# Design review: an antibody Fv against a DM2 domain-containing protein

The target is a DM2 domain-containing protein from Mesangiospermae, and the binder is an antibody Fv. Everything said here about structure or binding comes from computer prediction; nothing has been measured.

Target sequence: MLSSGSIKPAQKERKPKKEREASDESPRKGKRQKGSTGFLAPLQLSDALMKFIGTGETELPRSDVVKRIWDYIKENNLQDPADKRNIICDEKLKELFEVDYFTGFTVSKLLTAHFIKMK

Starting design, heavy then light chain: VH: EVQLVESGGGLVQPGGSLRLSCAASGFTSGVSPFHWVRQAPGKGLEWVASIRPRKGTTSYADSVKGRFTISADTSKNTAYLQMNSLRAEDTAVYYCAREQPVRDPVTDYLLLRVYWGQGTLVTVSS VL: DIQMTQSPSSLSASVGDRVTITCRASQSVGPFFAWYQQKPGKAPKLLIYSATTLDSGVPSRFSGSRSGTDFTLTISSLQPEDFATYYCQQHYSLPWTFGQGTKVEIK

Structure prediction before any mutation:
């Protein structure tokens, strides 16, 4: 959605970072750490996000959802191969994020509306 | 088949009003924005306004802010451009355009294609 | 706003010539870039979308290339029906912006 990118100032600022590493790889990866707050804490999912994931979970940590979104993007060839920072939504992702495209570093911002609260 | 059909153009005096319509069919979802782009006689292309039909979010070119209003009726897959306080420089063919993702059949990457209508002529003349 | 600087403004060439039209974006627009052909009295016709992908039904003598913010439309062997004005476009962000156009005249 081109107009949504410009209508949403954050998407109009397409100053990409190394999105494959910054947005895919959680800064807390590695150890068997469990998040008690923030990025790792389980949060209730919106109906749209539950439908997108489709595996029945009603709560997941932000970090897990971010990883699942990126796995989906890569598995479905949604990145521009010449510049992997640009993501074009298929119908499933478009119904979730309501944009035609976005930059990879905005995934966490786009997901904010889909986390309702912790238990 | 994907199709955009504009209507509502015509001859109007300066200070007058017109309402344009863009009827869409064959698009895979209702999320993609509608865009109006115009072309004055002998000139290039100028973006005018956009609307995200579900959210209702709008954007306007500076040249038309305060005079033009874009709206959408999602039940009809139609966008409208209400043009008020028309000026001679608003004389143009007005095109409706809309993006849709399509798969590259060779590479399977998703690509974003822009679809256009045939245009409707607006003439603002005394 | 993203400026699209297209060159040349016009050109004259013979049937069979290789024609190159260039367009530079003032900042990165990713793959959200298209080339159009427009004949008098007609809507713009999409030739190339996503910078390099030939639209269905467009002759293979047309091709697009992309290097950073520089984009090129090439007609490998100009035909009489290629007389038209050509426009580049970015649709990365609003406002959508277009090149000023290149009028191709066939001798």

Residues are numbered sequentially along each chain, not by an antibody scheme.

## The starting design and how it sits

The heavy chain is modelled over an acidic stretch of the target. In CDR-H1, heavy-chain Thr28 hydrogen-bonds to target Glu91, Val31 packs against Lys94 and Glu98, and Ser32 hydrogen-bonds to Lys94 and Asp100. In CDR-H2, Arg54 and Lys55 form salt bridges with Glu95 and Glu98. CDR-H3 supplies the greasy centre: Leu110 pairs backbone to backbone with Asn77 and packs on Leu78, Ile88 and Asp90, while Leu112 packs on Ile88 and Asp100.

The light chain covers the neighbouring surface. Its Pro31 and Phe32 lie against Asn86, Tyr92 packs on Tyr101, and framework Arg66 forms a salt bridge with Asp80. This design is the first incumbent.

## Trial 1: heavy-chain Ser29 to Leu and Pro33 to Trp

Both positions are in CDR-H1. Ser29 sits lightly near target Glu91, Lys94 and Glu95; Pro33 only grazes Asp100. Together the edits bring a predicted loss, and the incumbent stays. Neither new side chain is placed confidently enough to read its contacts. One plausible reason is that a greasy Leu suits these charged neighbours poorly, but the trial cannot separate the two edits.

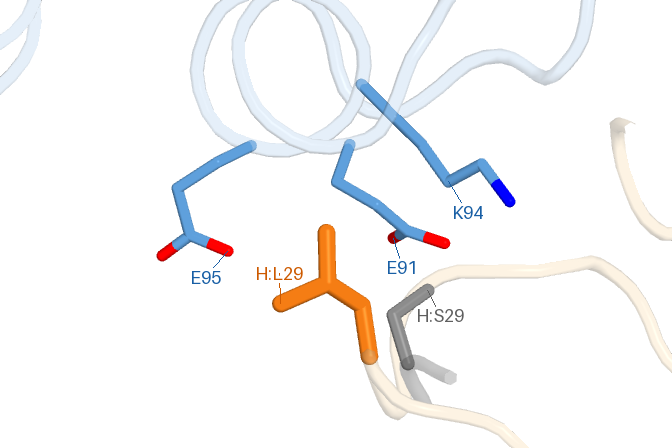
Heavy-chain Ser29 to Leu, with the old side chain in gray, the new one in orange and target Glu91, Lys94 and Glu95 in blue. Here and below, any dashes link polar atoms that lie close in one sampled model; a bond that most other predictions lack is treated as absent in the text.

## Trial 2: heavy-chain Val31 to Ser and light-chain Leu94 to Thr

Val31 packs on target Lys94 and Glu98. Leu94, in CDR-L3, packs on Ser6 and Ile7 and hydrogen-bonds to Ser6 through its backbone. Predicted affinity holds level, so the incumbent stays. Ser31 keeps only a light touch on Lys94, and Thr94 a light one on Lys8. The pose shifts, and heavy-chain Arg52 gains a salt bridge with Asp100, which may offset the lost packing.

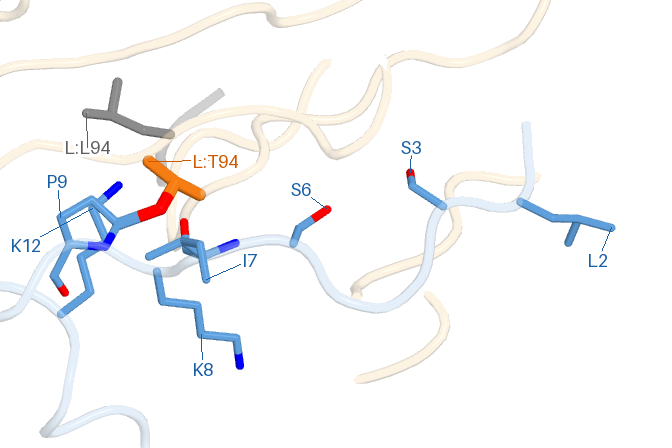
Light-chain Leu94 to Thr, shown with target Leu2, Ser3, Ser6, Ile7, Lys8, Pro9 and Lys12.

## Trial 3: light-chain Phe32 to Trp

Phe32, in CDR-L1, packs on target Asn86, Ile88 and Tyr101. The larger aromatic makes no clear predicted difference, and the incumbent stays. Trp32 packs on the same three residues after a shift in pose, so the extra ring area apparently adds little.

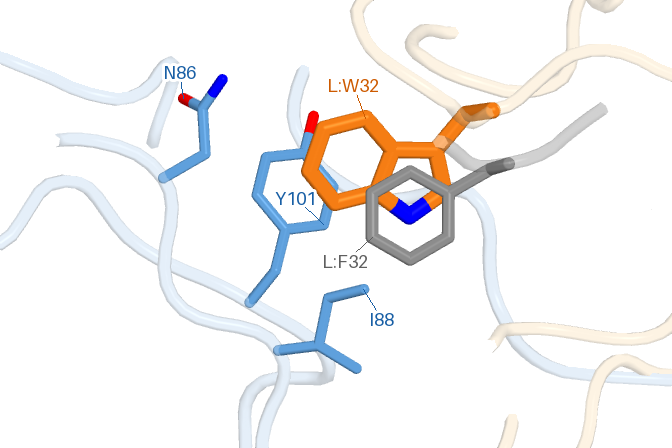
Light-chain Phe32 to Trp, shown with target Asn86, Ile88 and Tyr101.

## Trial 4: heavy-chain Tyr109 to Phe

Tyr109, in CDR-H3, packs on target Asn77 and Pro81, and the edit removes only its hydroxyl. Predicted affinity neither rises nor falls appreciably; the incumbent is kept. Phe109 packs on the same pair, while Ser32 loses its hydrogen bond to Lys94. The ring probably matters more here than the hydroxyl.

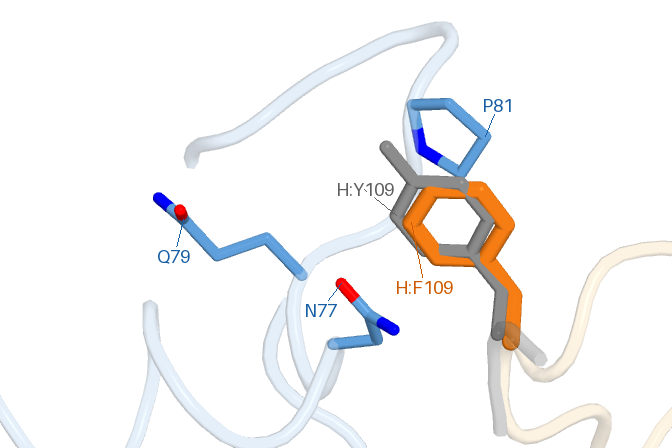
Heavy-chain Tyr109 to Phe, shown with target Asn77, Gln79 and Pro81.

## Trial 5: heavy-chain Thr28 to Arg

Thr28 both hydrogen-bonds to and packs on target Glu91, so Arg places a positive charge beside an acid. Even so, the prediction is essentially unchanged, and the incumbent stays. Arg28 packs on Glu91 without a recorded salt bridge. The pose shifts and Lys55 loses its salt bridge with Glu98, which may cancel any benefit from the added charge.

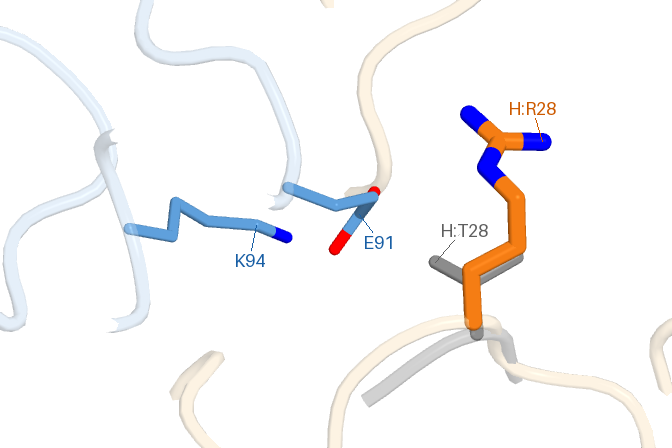
Heavy-chain Thr28 to Arg, shown with target Glu91 and Lys94.

## Trial 6: heavy-chain Ser32 to Thr

Ser32 hydrogen-bonds to target Lys94 and Asp100. Adding a methyl group leaves predicted affinity about where it was, and the incumbent stands. Thr32 keeps the bond to Lys94 but not the one to Asp100. Nearby, Val31 no longer packs on Glu98, and the salt bridge to Glu98 passes from Lys55 to Arg54. That exchange of one basic partner for another may explain the balance.

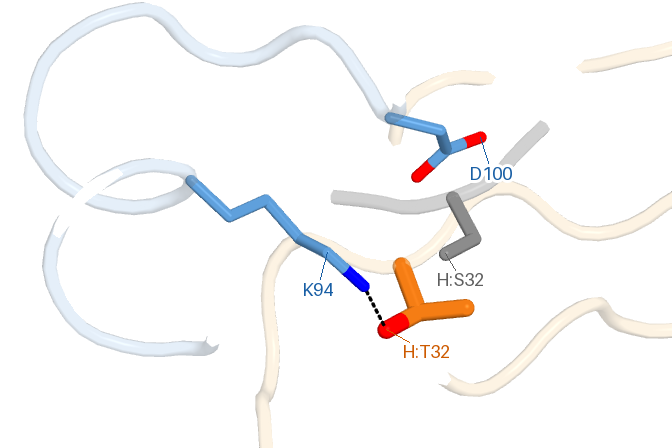
Heavy-chain Ser32 to Thr, shown with target Lys94 and Asp100.

## Trial 7: heavy-chain Pro33 to Asn and Gln100 to His

Pro33 grazes target Asp100, and Gln100, in CDR-H3, has no steady target contact. The pair brings a large predicted gain and becomes the new incumbent. The visible changes are small: Asn33 still only grazes Asp100, His100 comes lightly near Glu91 and Lys94, and the Lys55 salt bridge with Glu98 is lost. These contacts do not explain so large a gain, nor does the trial show which edit matters.

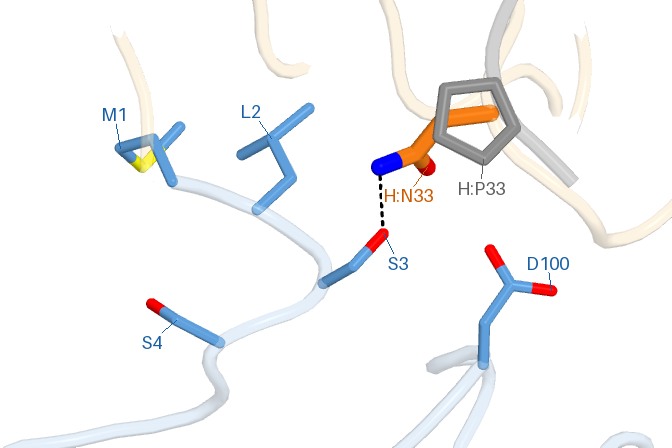
Heavy-chain Pro33 to Asn, shown with target Met1, Leu2, Ser3, Ser4 and Asp100.

## Trial 8: heavy-chain Glu99 to Lys and Leu111 to Tyr

Glu99 sits near target Asp100, acid against acid, while Leu111 lightly touches Ile88. Reversing the charge at 99 and enlarging 111 gives no clear predicted change, so the incumbent from trial 7 remains. Lys99 now packs on Asp100, and Tyr111 lies lightly near Pro81. The pose shifts: His100 hydrogen-bonds to Glu91 and Pro101 packs on it, but Thr28 loses its packing there, Ser32 its bond to Asp100, and Leu110 its backbone pairing with Asn77. Relief of the charge clash may be offset by these losses.

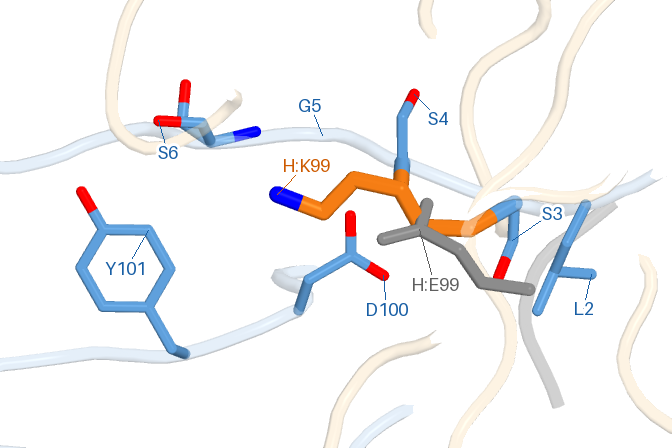
Heavy-chain Glu99 to Lys, shown with target Leu2, Ser3, Ser4, Gly5, Ser6, Asp100 and Tyr101.

## Trial 9: light-chain Ser93 to Ala

Ser93, in CDR-L3, makes light contact with target Tyr101. Removing its hydroxyl has no appreciable predicted effect, and the incumbent stays. Ala93 touches Tyr101 just as lightly, so the hydroxyl seems to do little here.

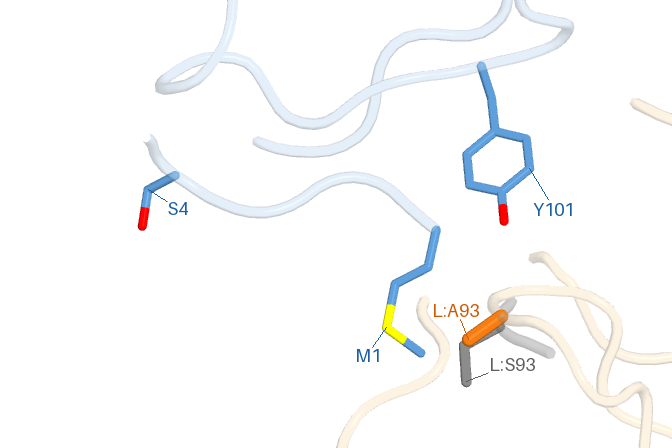
Light-chain Ser93 to Ala, shown with target Met1, Ser4 and Tyr101.

## Trial 10: light-chain Tyr92 to Leu

Tyr92 packs on target Tyr101 and hydrogen-bonds to it through its own backbone. With Leu in its place, predicted affinity falls, and the incumbent is retained. Leu92 keeps both contacts, so the contact pattern alone does not account for the loss. Losing an aromatic ring opposite Tyr101 is a likely contributor.

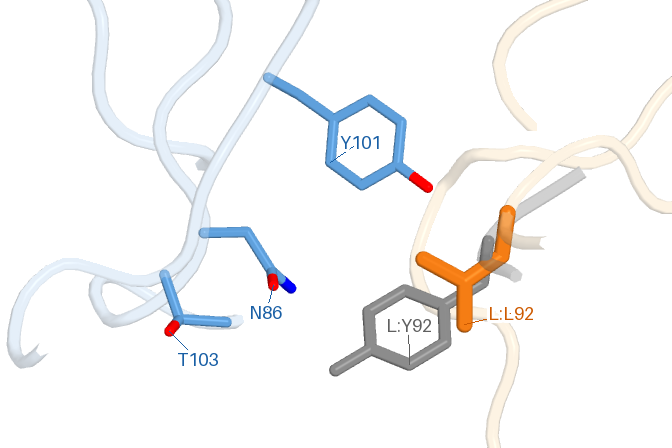
Light-chain Tyr92 to Leu, shown with target Asn86, Tyr101 and Thr103.

## Trial 11: heavy-chain Ser32 to Asn

This trial returns to Ser32 and its hydrogen bonds to target Lys94 and Asp100, now with a larger polar side chain. The result is a predicted loss; the incumbent stays. Asn32 keeps both bonds, but the pose shifts. Ser29 trades its hydrogen bond to Glu91 for one to Glu95, Val31 stops packing on Glu98, and light-chain Leu94 packs on Ile7. The added size may disturb the surrounding fit.

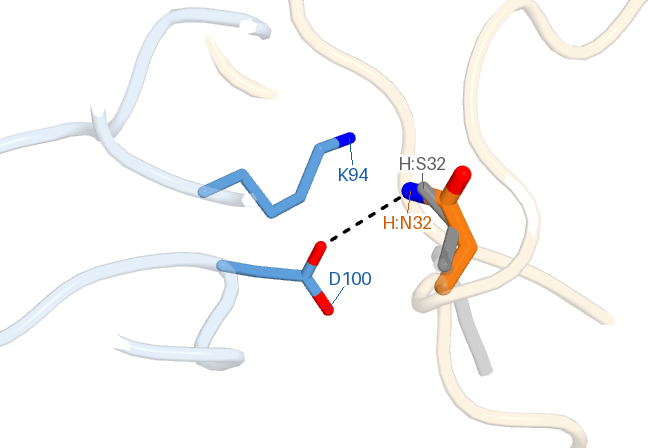
Heavy-chain Ser32 to Asn, shown with target Lys94 and Asp100.

## Trial 12: light-chain Phe32 to Leu

Phe32 still packs on target Asn86, Ile88 and Tyr101; here it gives way to a smaller, non-aromatic residue. Predicted affinity rises plainly, and the edit joins the incumbent. Leu32 packs on Tyr101 alone. Fewer contacts would not suggest a gain, so the cause remains open.

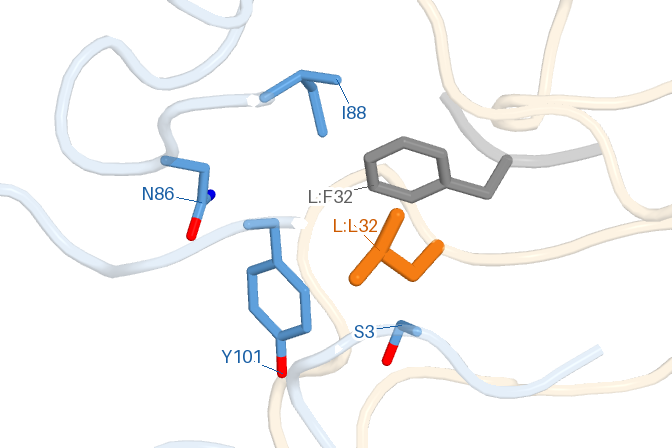
Light-chain Phe32 to Leu, shown with target Ser3, Asn86, Ile88 and Tyr101.

## Trial 13: light-chain Ser93 to Ala, with Leu32 in place

In the new incumbent, Ser93 lies lightly near target Ser3 and Gly5. The repeated edit again leaves the prediction level, and Ser93 stays. Ala93 makes glancing contact with Ser3, Lys8 and Tyr101, consistent with a hydroxyl that contributes little.

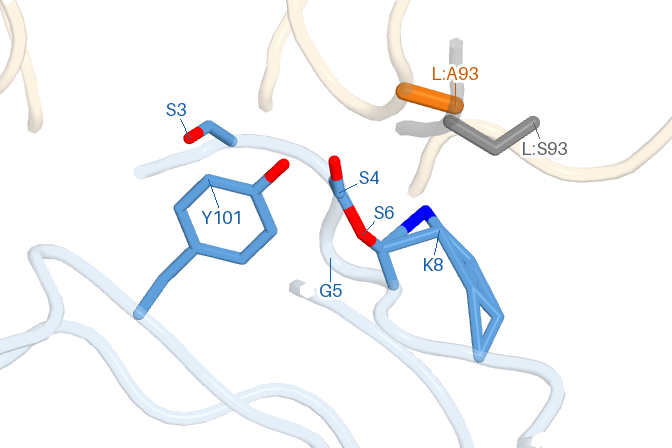
Light-chain Ser93 to Ala beside Leu32, shown with target Ser3, Ser4, Gly5, Ser6, Lys8 and Tyr101.

## Trial 14: heavy-chain Lys55 to Tyr and light-chain Pro31 to His

Lys55 packs on target Glu98, and Pro31 packs on Asp80 and Asn86. Changing both produces a large predicted loss, and the incumbent stays. Tyr55 only grazes Phe97 and Glu98. His31 packs on Asp80 and Pro81 and gains a backbone hydrogen bond to Asp80. As the pose shifts, Asn33 gains a backbone bond to Asp100 and Arg54 a salt bridge with Glu98, but Leu112 leaves Asp100 and Arg66 loses its salt bridge with Asp80. Weaker charge pairing with the target's acids may contribute, though the edits cannot be judged separately.

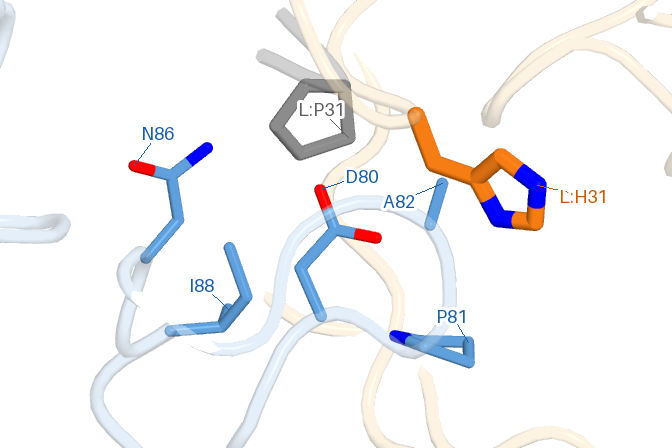
Light-chain Pro31 to His, shown with target Asp80, Pro81, Ala82, Asn86 and Ile88.

## Trial 15: heavy-chain Val114 to Leu

Val114, near the end of CDR-H3, has no steady target contact. The slightly larger Leu makes no clear predicted difference, and the incumbent stays. Leu114 has no steady contact either, which fits the flat result.

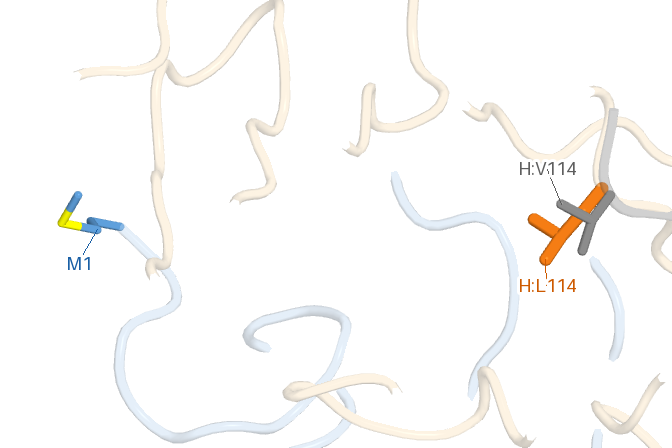
Heavy-chain Val114 to Leu, shown with target Met1.

## The final design

The best design is the incumbent from trial 12. It carries heavy-chain Asn33 and His100 and light-chain Leu32, with a large predicted gain over the start and a confidently modelled interface.

Final design, heavy then light chain: VH: EVQLVESGGGLVQPGGSLRLSCAASGFTSGVSNFHWVRQAPGKGLEWVASIRPRKGTTSYADSVKGRFTISADTSKNTAYLQMNSLRAEDTAVYYCAREHPVRDPVTDYLLLRVYWGQGTLVTVSS VL: DIQMTQSPSSLSASVGDRVTITCRASQSVGPLFAWYQQKPGKAPKLLIYSATTLDSGVPSRFSGSRSGTDFTLTISSLQPEDFATYYCQQHYSLPWTFGQGTKVEIK

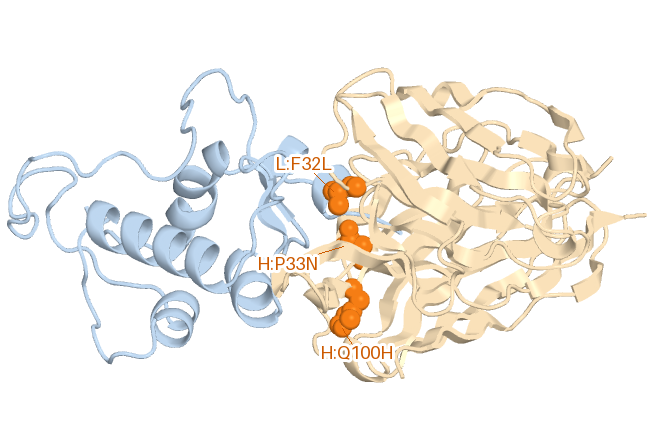
The whole final complex, with the target in pale blue, the binder in pale orange and the side chains that differ from the start as orange spheres.

## What this target wants from a binder

The predictions favor basic side chains facing the target's acids: heavy-chain Arg54 at Glu95, Lys55 at Glu98, and light-chain Arg66 at Asp80. Replacing Lys55 is risky, though its only test also changed light-chain Pro31. Extra positive charge is no sure benefit, as Arg28 shows.

Heavy-chain position 32 wants a small hydroxyl residue: Ser and Thr are predicted equivalent, and Asn worse. In CDR-H3, Leu110 and Leu112 form the greasy centre but are untested, while position 109 accepts Tyr or Phe. On the light chain, keep Tyr92 against Tyr101 rather than Leu. At position 32, Leu is favored over Phe, and Trp offers no advantage over Phe.

Heavy-chain Asn33 with His100 is worth keeping as a pair until each is tested alone. The pairing of Leu29 with Trp33 is best avoided, with the same doubt about which edit does the harm. Light-chain 93 and heavy-chain 114 tolerate the small changes tried, so they offer little leverage on predicted affinity.